The target is the periplasmic divalent cation tolerance protein of Myceligenerans xiligouense.

Target sequence: MEGRADPGLVQVTSMFDDEAAALELAEGAVQARLAASAQVEGPITSVYRLEGEIHREREWRLVLKTRPALVDHLVLHVRALHTCDVPEIIVTPIVGAGIEYAAWATGGHDEPTRRTARSPGALS

Starting nanobody, numbered sequentially along the chain: QVQLQESGGGLVQPGGSLRLSCAASGDIFDFLFQGWYRQSPGKQRELVATIDQSGNSQHVYSVKGRFTISRENAKNAWYLQMNSLKPEDTGVYYCHAPSPQDEESWGQGTQVTVSS

Co-folded model of the target and the binder:
Amino acid sequence: MEGRADPGLVQVTSMFDDEAAALELAEGAVQARLAASAQVEGPITSVYRLEGEIHREREWRLVLKTRPALVDHLVLHVRALHTCDVPEIIVTPIVGAGIEYAAWATGGHDEPTRRTARSPGALS
Amino acid sequence: QVQLQESGGGLVQPGGSLRLSCAASGDIFDFLFQGWYRQSPGKQRELVATIDQSGNSQHVYSVKGRFTISRENAKNAWYLQMNSLKPEDTGVYYCHAPSPQDEESWGQGTQVTVSS
């Protein structure tokens, strides 16, 4: 229960037709402190209707974790790398997370003098 | 508590320029980002420009090439230079900064009116 209280995090997802573009944004968002972490997953198959036709396309999904106060800034950065007029960018609430992970994700990774046990990226 | 105060709004003709300023009561290193929002009549408030700690900026497409966000660390201030103003740029402009403690600060807003 304690680790499931509001973690102060949201998830932002976006779809790219190019893995390199998704990776560039993932790395840039973490470097700029717009997101605590980013994942690029794919290729996946997207199926949608456009102008009366069913389309099937290979895409890559970018998944970002960030704080609510940063969401608008993060979304603006994500849009800047998209070349289409109406990119898919979705913000999803995170209803729970482990206490240590949530503490790291909401600020622990940015404390210059604090000793953190580890970051998720350092595990590999 | 960090307080933000906007200035520089006003009435201007289409094609004109304005420079908005946001003064912060504290060290801007207490903020992760600095931004400018606007609220047009009948619409929701939207972020139009942001600048990070390294000075990298992003602008929404509708103002790209016309508006420029900038920051002056020594004065604890950031700015929005608005050129080639259009009637659709009319609205209340707010400065905004998310704090490291998962809080955010907003100014009171400054009116920009672009009209013949």

All structures and outcomes here come from computational prediction, not measurement.

## Candidate 1

Is L32I+G35D+H96W in the binder harmful or helpful to the complex?

Prediction: Very harmful. Originally, binder L32 rests against target L70, while G35 grazes target H73 and H96 hydrogen-bonds to it. The variant cannot be placed reliably. Added charge and bulk may crowd H73, but no single replacement can be blamed.

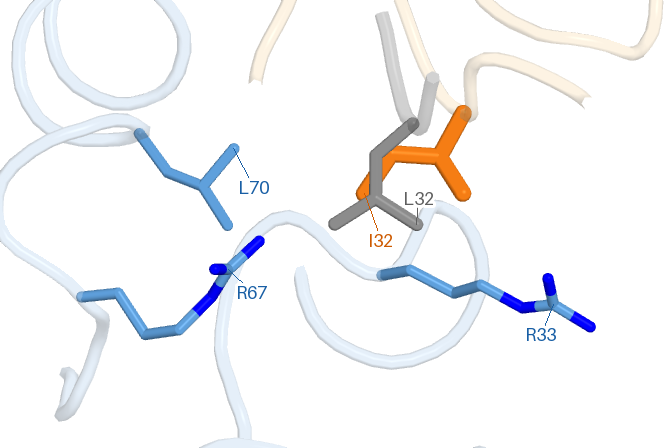
L32I overlaid on the earlier pose near target R33, R67 and L70, with the old side chain gray, the new orange and target residues blue. Throughout, dashed lines are the polar contacts of just the one model drawn; only those that persist from model to model count as bonds in the text.

## Candidate 2

If Q58D were made in the starting design, would binding suffer?

Prediction: Yes, severely. Q58, in the binder's CDR2 loop, lies against L76 and H77 on a target helix. With the shorter, charged aspartate, no dependable pose emerges, so there are no new contacts to explain the loss.

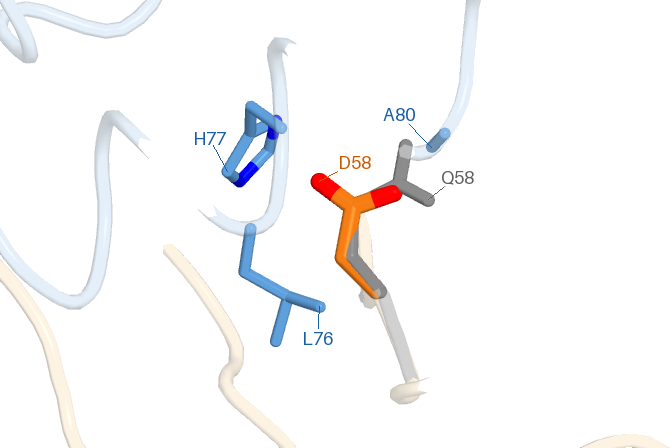
Q58D overlaid on the earlier pose near target L76, H77 and A80.

## Candidate 3

Does Q58E+S99T+Q101S leave binding increased, decreased or unchanged?

Prediction: Decreased. Binder E58 keeps target L76 but loses H77. In CDR3, T99 retains the backbone hydrogen bond to target R67, while S101 gives up a faint contact with it. Losing H77 may contribute, though that change is not isolated.

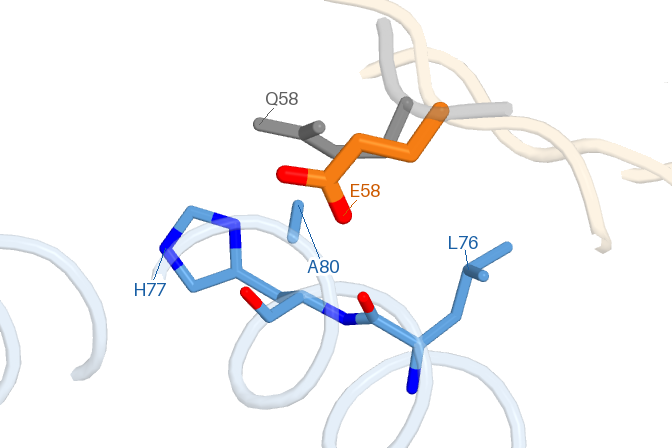
Q58E beside target L76, H77 and A80.

## Candidate 4

Is binding preserved, improved or reduced following Q58S+H96S+P98F?

Prediction: Preserved, in a shifted pose. Binder S58 loses target H77, and S96 loses the hydrogen bond to target H73, which the larger F98 now reaches. Elsewhere, binder D102 gains target A69, while binder L32, F33 and Y37 each lose an interaction. Gains may offset losses, and the starting design is retained.

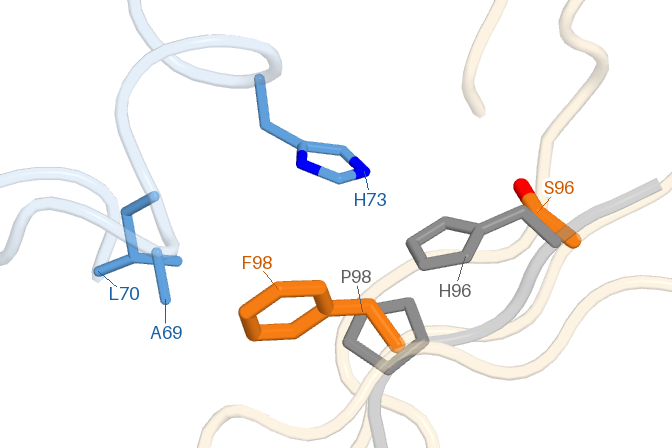
P98F and H96S near target A69, L70 and H73, with the old binder overlaid on the new pose.

## Candidate 5

Is F33L harmful or helpful to the complex?

Prediction: Very harmful. F33, in the binder's CDR1, nestles among target R33, L34, L70 and H73, and the leucine variant finds no convincing placement. Since leucine is also hydrophobic, the size and flat shape of a ring probably matter here.

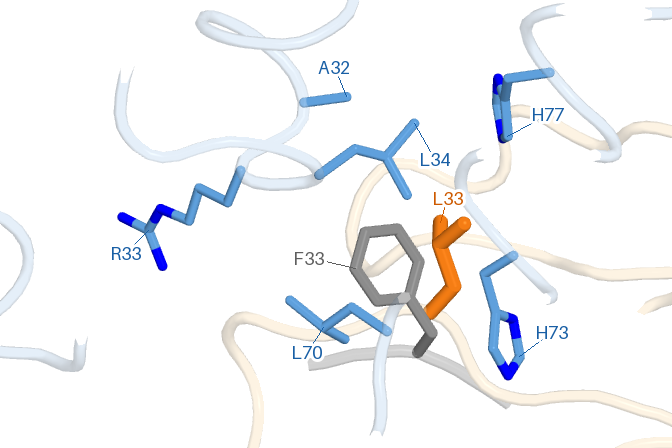
F33L overlaid on the earlier pose near target R33, L34, L70 and H73.

## Candidate 6

If F33Y+G35I+D102A were made, would binding suffer?

Prediction: Yes, severely. The binder gains a hydroxyl on its ring at 33 and bulk beside target H73, and loses the charge that forms a salt bridge with target R67. Any of these could hurt, and the pose is too uncertain to say which.

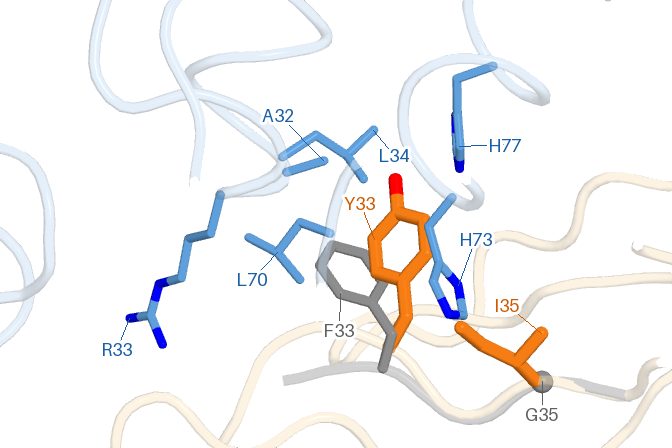
F33Y and G35I overlaid on the earlier pose near target L34, L70 and H73.

## Candidate 7

Does D52N+P98I+Q101R leave binding increased, decreased or unchanged?

Prediction: Increased. Binder I98 covers target A69 and L70 as proline did, while N52 and R101 lose glancing contacts with target A32 and R67, respectively. Binder S99 also loses its backbone hydrogen bond to R67. Isoleucine may suit the nonpolar patch better, but the contacts do not explain the gain. All three replacements carry forward as the best design so far.

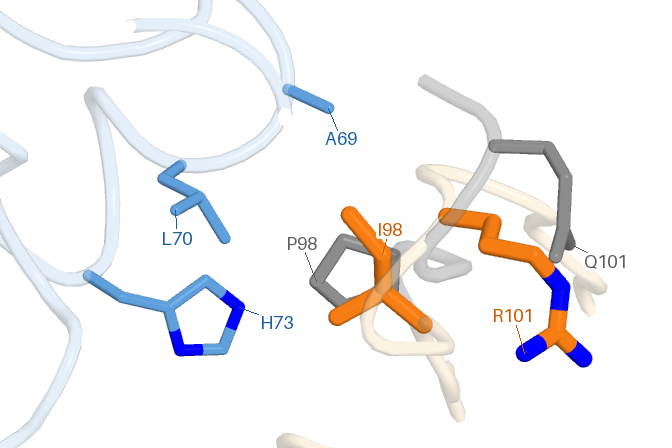
P98I and Q101R, shown with target A69, L70 and H73.

## Candidate 8

Is binding preserved, improved or reduced when this new design receives F33Y+I98L+S99G?

Prediction: Preserved. Binder Y33 keeps target L34 and H73, and L98 keeps target A69, but both lose L70. Binder G99 no longer brushes target R67, while T50 gains target H73. The similar side chains seem tolerated together, but the replacements are not kept.

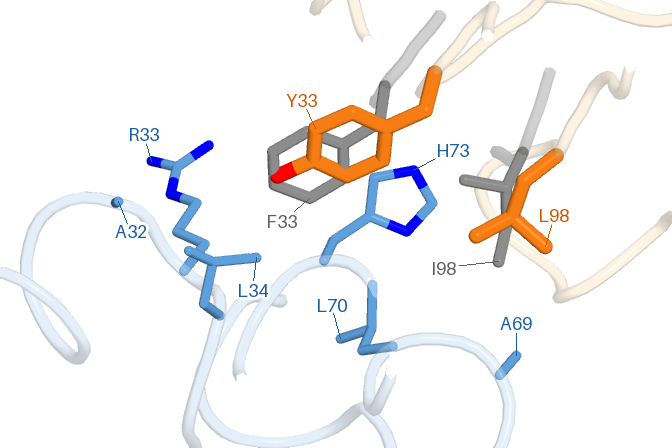
F33Y and I98L near target L34, A69, L70 and H73.

## Candidate 9

Is F33H+Q34T+P100A harmful or helpful to the complex?

Prediction: Neither; roughly neutral. Binder H33 keeps target L34 and trades L70 and H73 for a hydrogen bond to the backbone of target A32. Binder T34 just reaches target H73, and A100 loses proline's backbone hydrogen bond to target R67. The polar ring may compensate for lost contacts, but nothing carries forward.

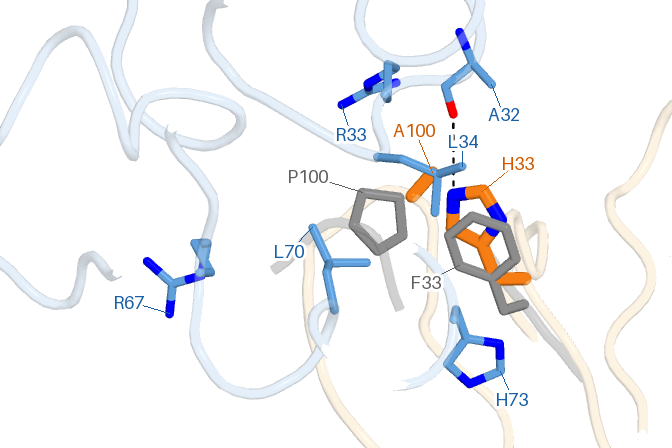
F33H and P100A near target A32, R33, L34 and R67.

## Candidate 10

If S99D were made, would binding suffer?

Prediction: Yes. Binder S99 lightly touches target R67, so an acid might seem a natural partner, yet D99 makes no lasting contact. Binder L32 loses target L70 while T50 and Q58 gain contacts, leaving the cause unclear. A nearby opposite charge does not guarantee a salt bridge.

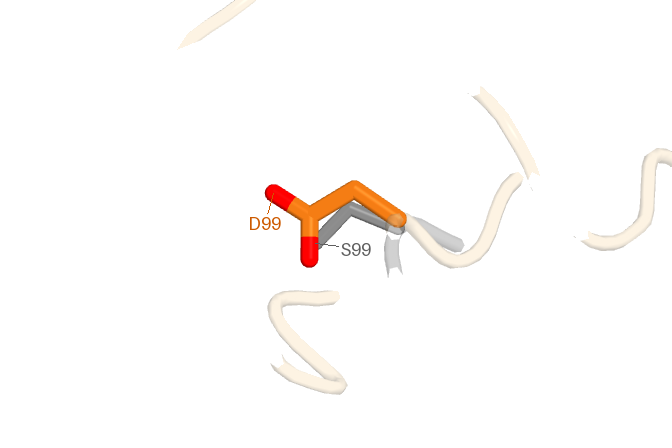
S99D, with no target residue close enough to draw.

## Candidate 11

Does L32K+F33Y+S99G leave binding increased, decreased or unchanged?

Prediction: Decreased. Binder K32 only skims target R33 and L70, where leucine sat snugly. Binder Y33 exchanges target L70 for a hydrogen bond to the A32 backbone, and G99 has no stable contact. Lysine beside an arginine and a leucine is a plausible culprit, since candidate 8 tolerates the other two replacements, albeit alongside I98L.

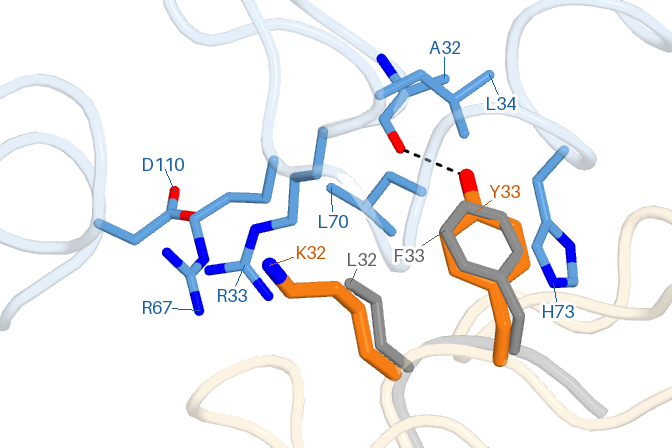
F33Y and L32K near target A32, R33, L34 and L70.

## Candidate 12

Is binding preserved, improved or reduced following S99G alone?

Prediction: Preserved. Binder G99 grazes target R67 just as serine does, suggesting that the hydroxyl contributes little. Candidate 7 remains the best design so far.

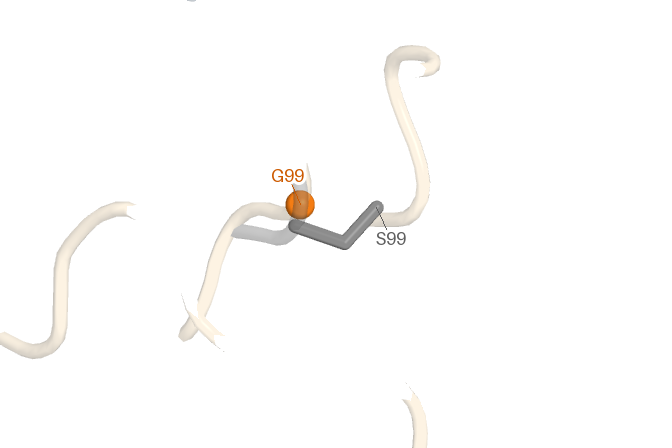
S99G, with no target residue within drawing range.

## Candidate 13

Is I98F harmful or helpful to the complex?

Prediction: Harmful. Binder F98 still meets target A69 and L70. Around it, binder L32 loses L70, H96 gains a hydrogen bond to target H73, and Q58 reaches target A80. The ring may fit less comfortably than isoleucine, though candidate 4 tolerates it with different neighbours, including a smaller residue at 96.

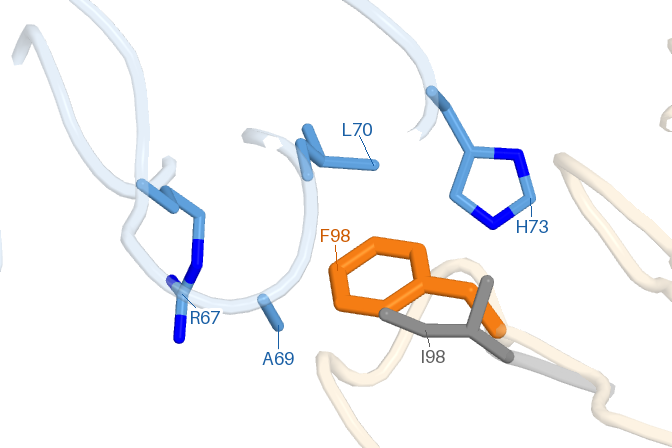
I98F beside target R67, A69, L70 and H73.

## Candidate 14

If Q58D were made in the best design so far, would binding suffer?

Prediction: No, it would improve. Here binder Q58 touches only target L76, whereas D58 also lies against H77 and hydrogen-bonds to it. Binder T50 and V60 gain contact with target H73 and L76, respectively. The same replacement is very harmful in candidate 2, so its benefit appears to depend on one or more of candidate 7's changes. D58 carries forward.

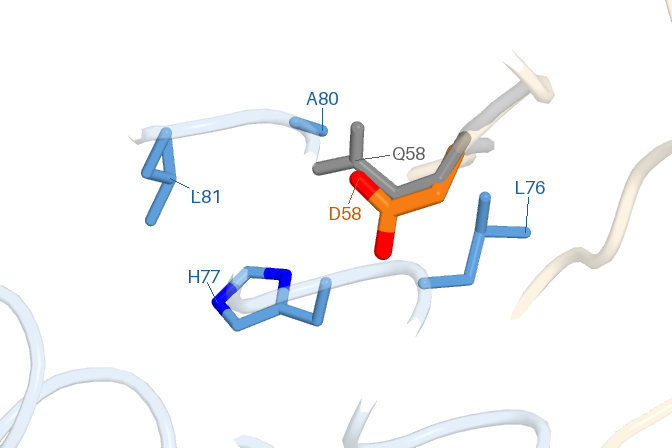
Q58D beside target L76, H77, A80 and L81.

## Candidate 15

Does D58S leave binding increased, decreased or unchanged?

Prediction: Decreased. Binder S58 keeps target L76 but loses both the packing and the hydrogen bond with H77, and T50 no longer sits as closely against target H73. Serine is probably too short to stand in for the carboxylate in this design, so aspartate stays.

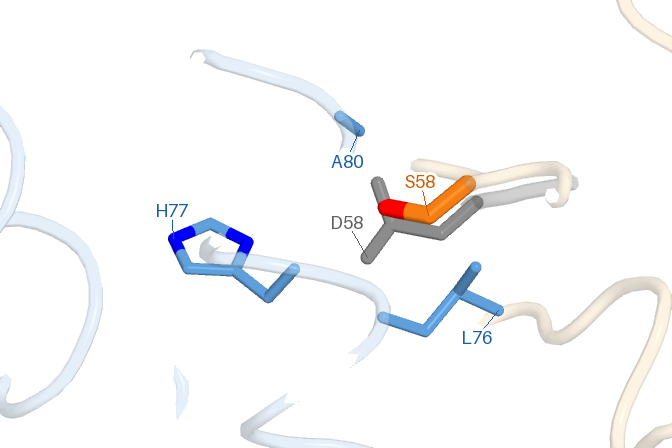
D58S beside target L76, H77 and A80.

## Candidate 16

Is binding preserved, improved or reduced following N56G?

Prediction: Preserved. Neither asparagine nor glycine at this binder CDR2 position consistently meets the target, which probably makes the side chain dispensable. The replacement is not kept.

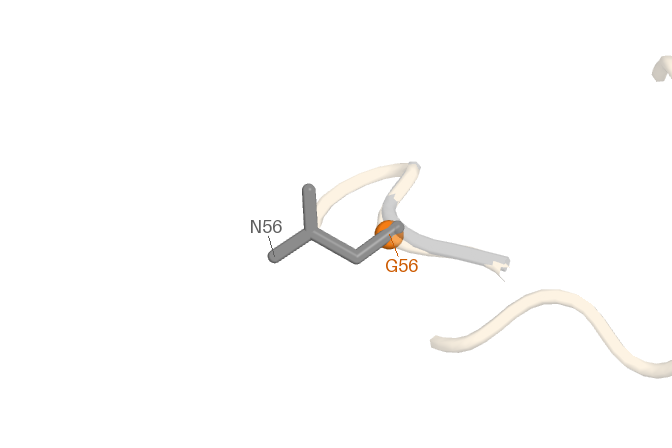
N56G, with no target residue near enough to show.

## Candidate 17

Is S57A harmful or helpful to the complex?

Prediction: Neither; roughly neutral. Although next to D58, binder position 57 makes no sustained target contact with or without its hydroxyl. Serine stays.

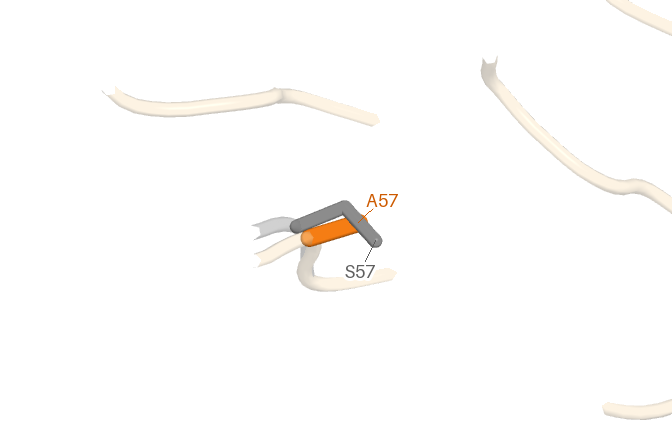
S57A, with no target residue close enough to draw.

## What this target wants

The best design overall is candidate 14, carrying D52N+Q58D+P98I+Q101R. It is predicted to bind far better than the starting nanobody, with moderate confidence in the modelled interface.

Final sequence: QVQLQESGGGLVQPGGSLRLSCAASGDIFDFLFQGWYRQSPGKQRELVATINQSGNSDHVYSVKGRFTISRENAKNAWYLQMNSLKPEDTGVYYCHAISPRDEESWGQGTQVTVSS

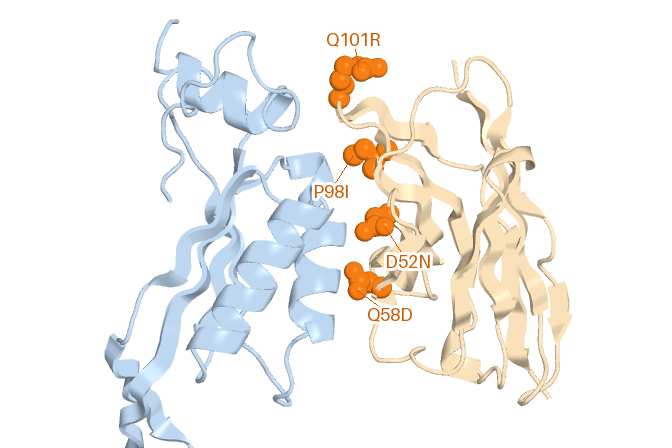
The final complex, with the target pale blue, the binder pale orange and side chains that differ from the start as orange spheres.

The predictions favor a binder that covers the target's nonpolar L34, A69 and L70 with leucine at 32, a ring at 33 and a branched aliphatic side chain at 98. Phenylalanine serves at 33, with tyrosine and histidine tolerated in some combinations. Binder framework residues L47 and V60 add hydrophobic contact with target L76.

Around this patch, the favored design supplies polar partners: binder Y37 for target D72, T50 for H73, Q53 for R33, and both D102 and a backbone hydrogen bond from P100 for R67, though none is tested alone. Aspartate at binder 58 is favored for its hydrogen bond to target H77, but only in the design already carrying D52N+P98I+Q101R.

Binder positions 56, 57 and 99 tolerate smaller side chains. The predictions argue against leucine at 33, aspartate at 99, phenylalanine in place of I98, serine in place of D58 and, less certainly, lysine at 32 or added bulk at 35.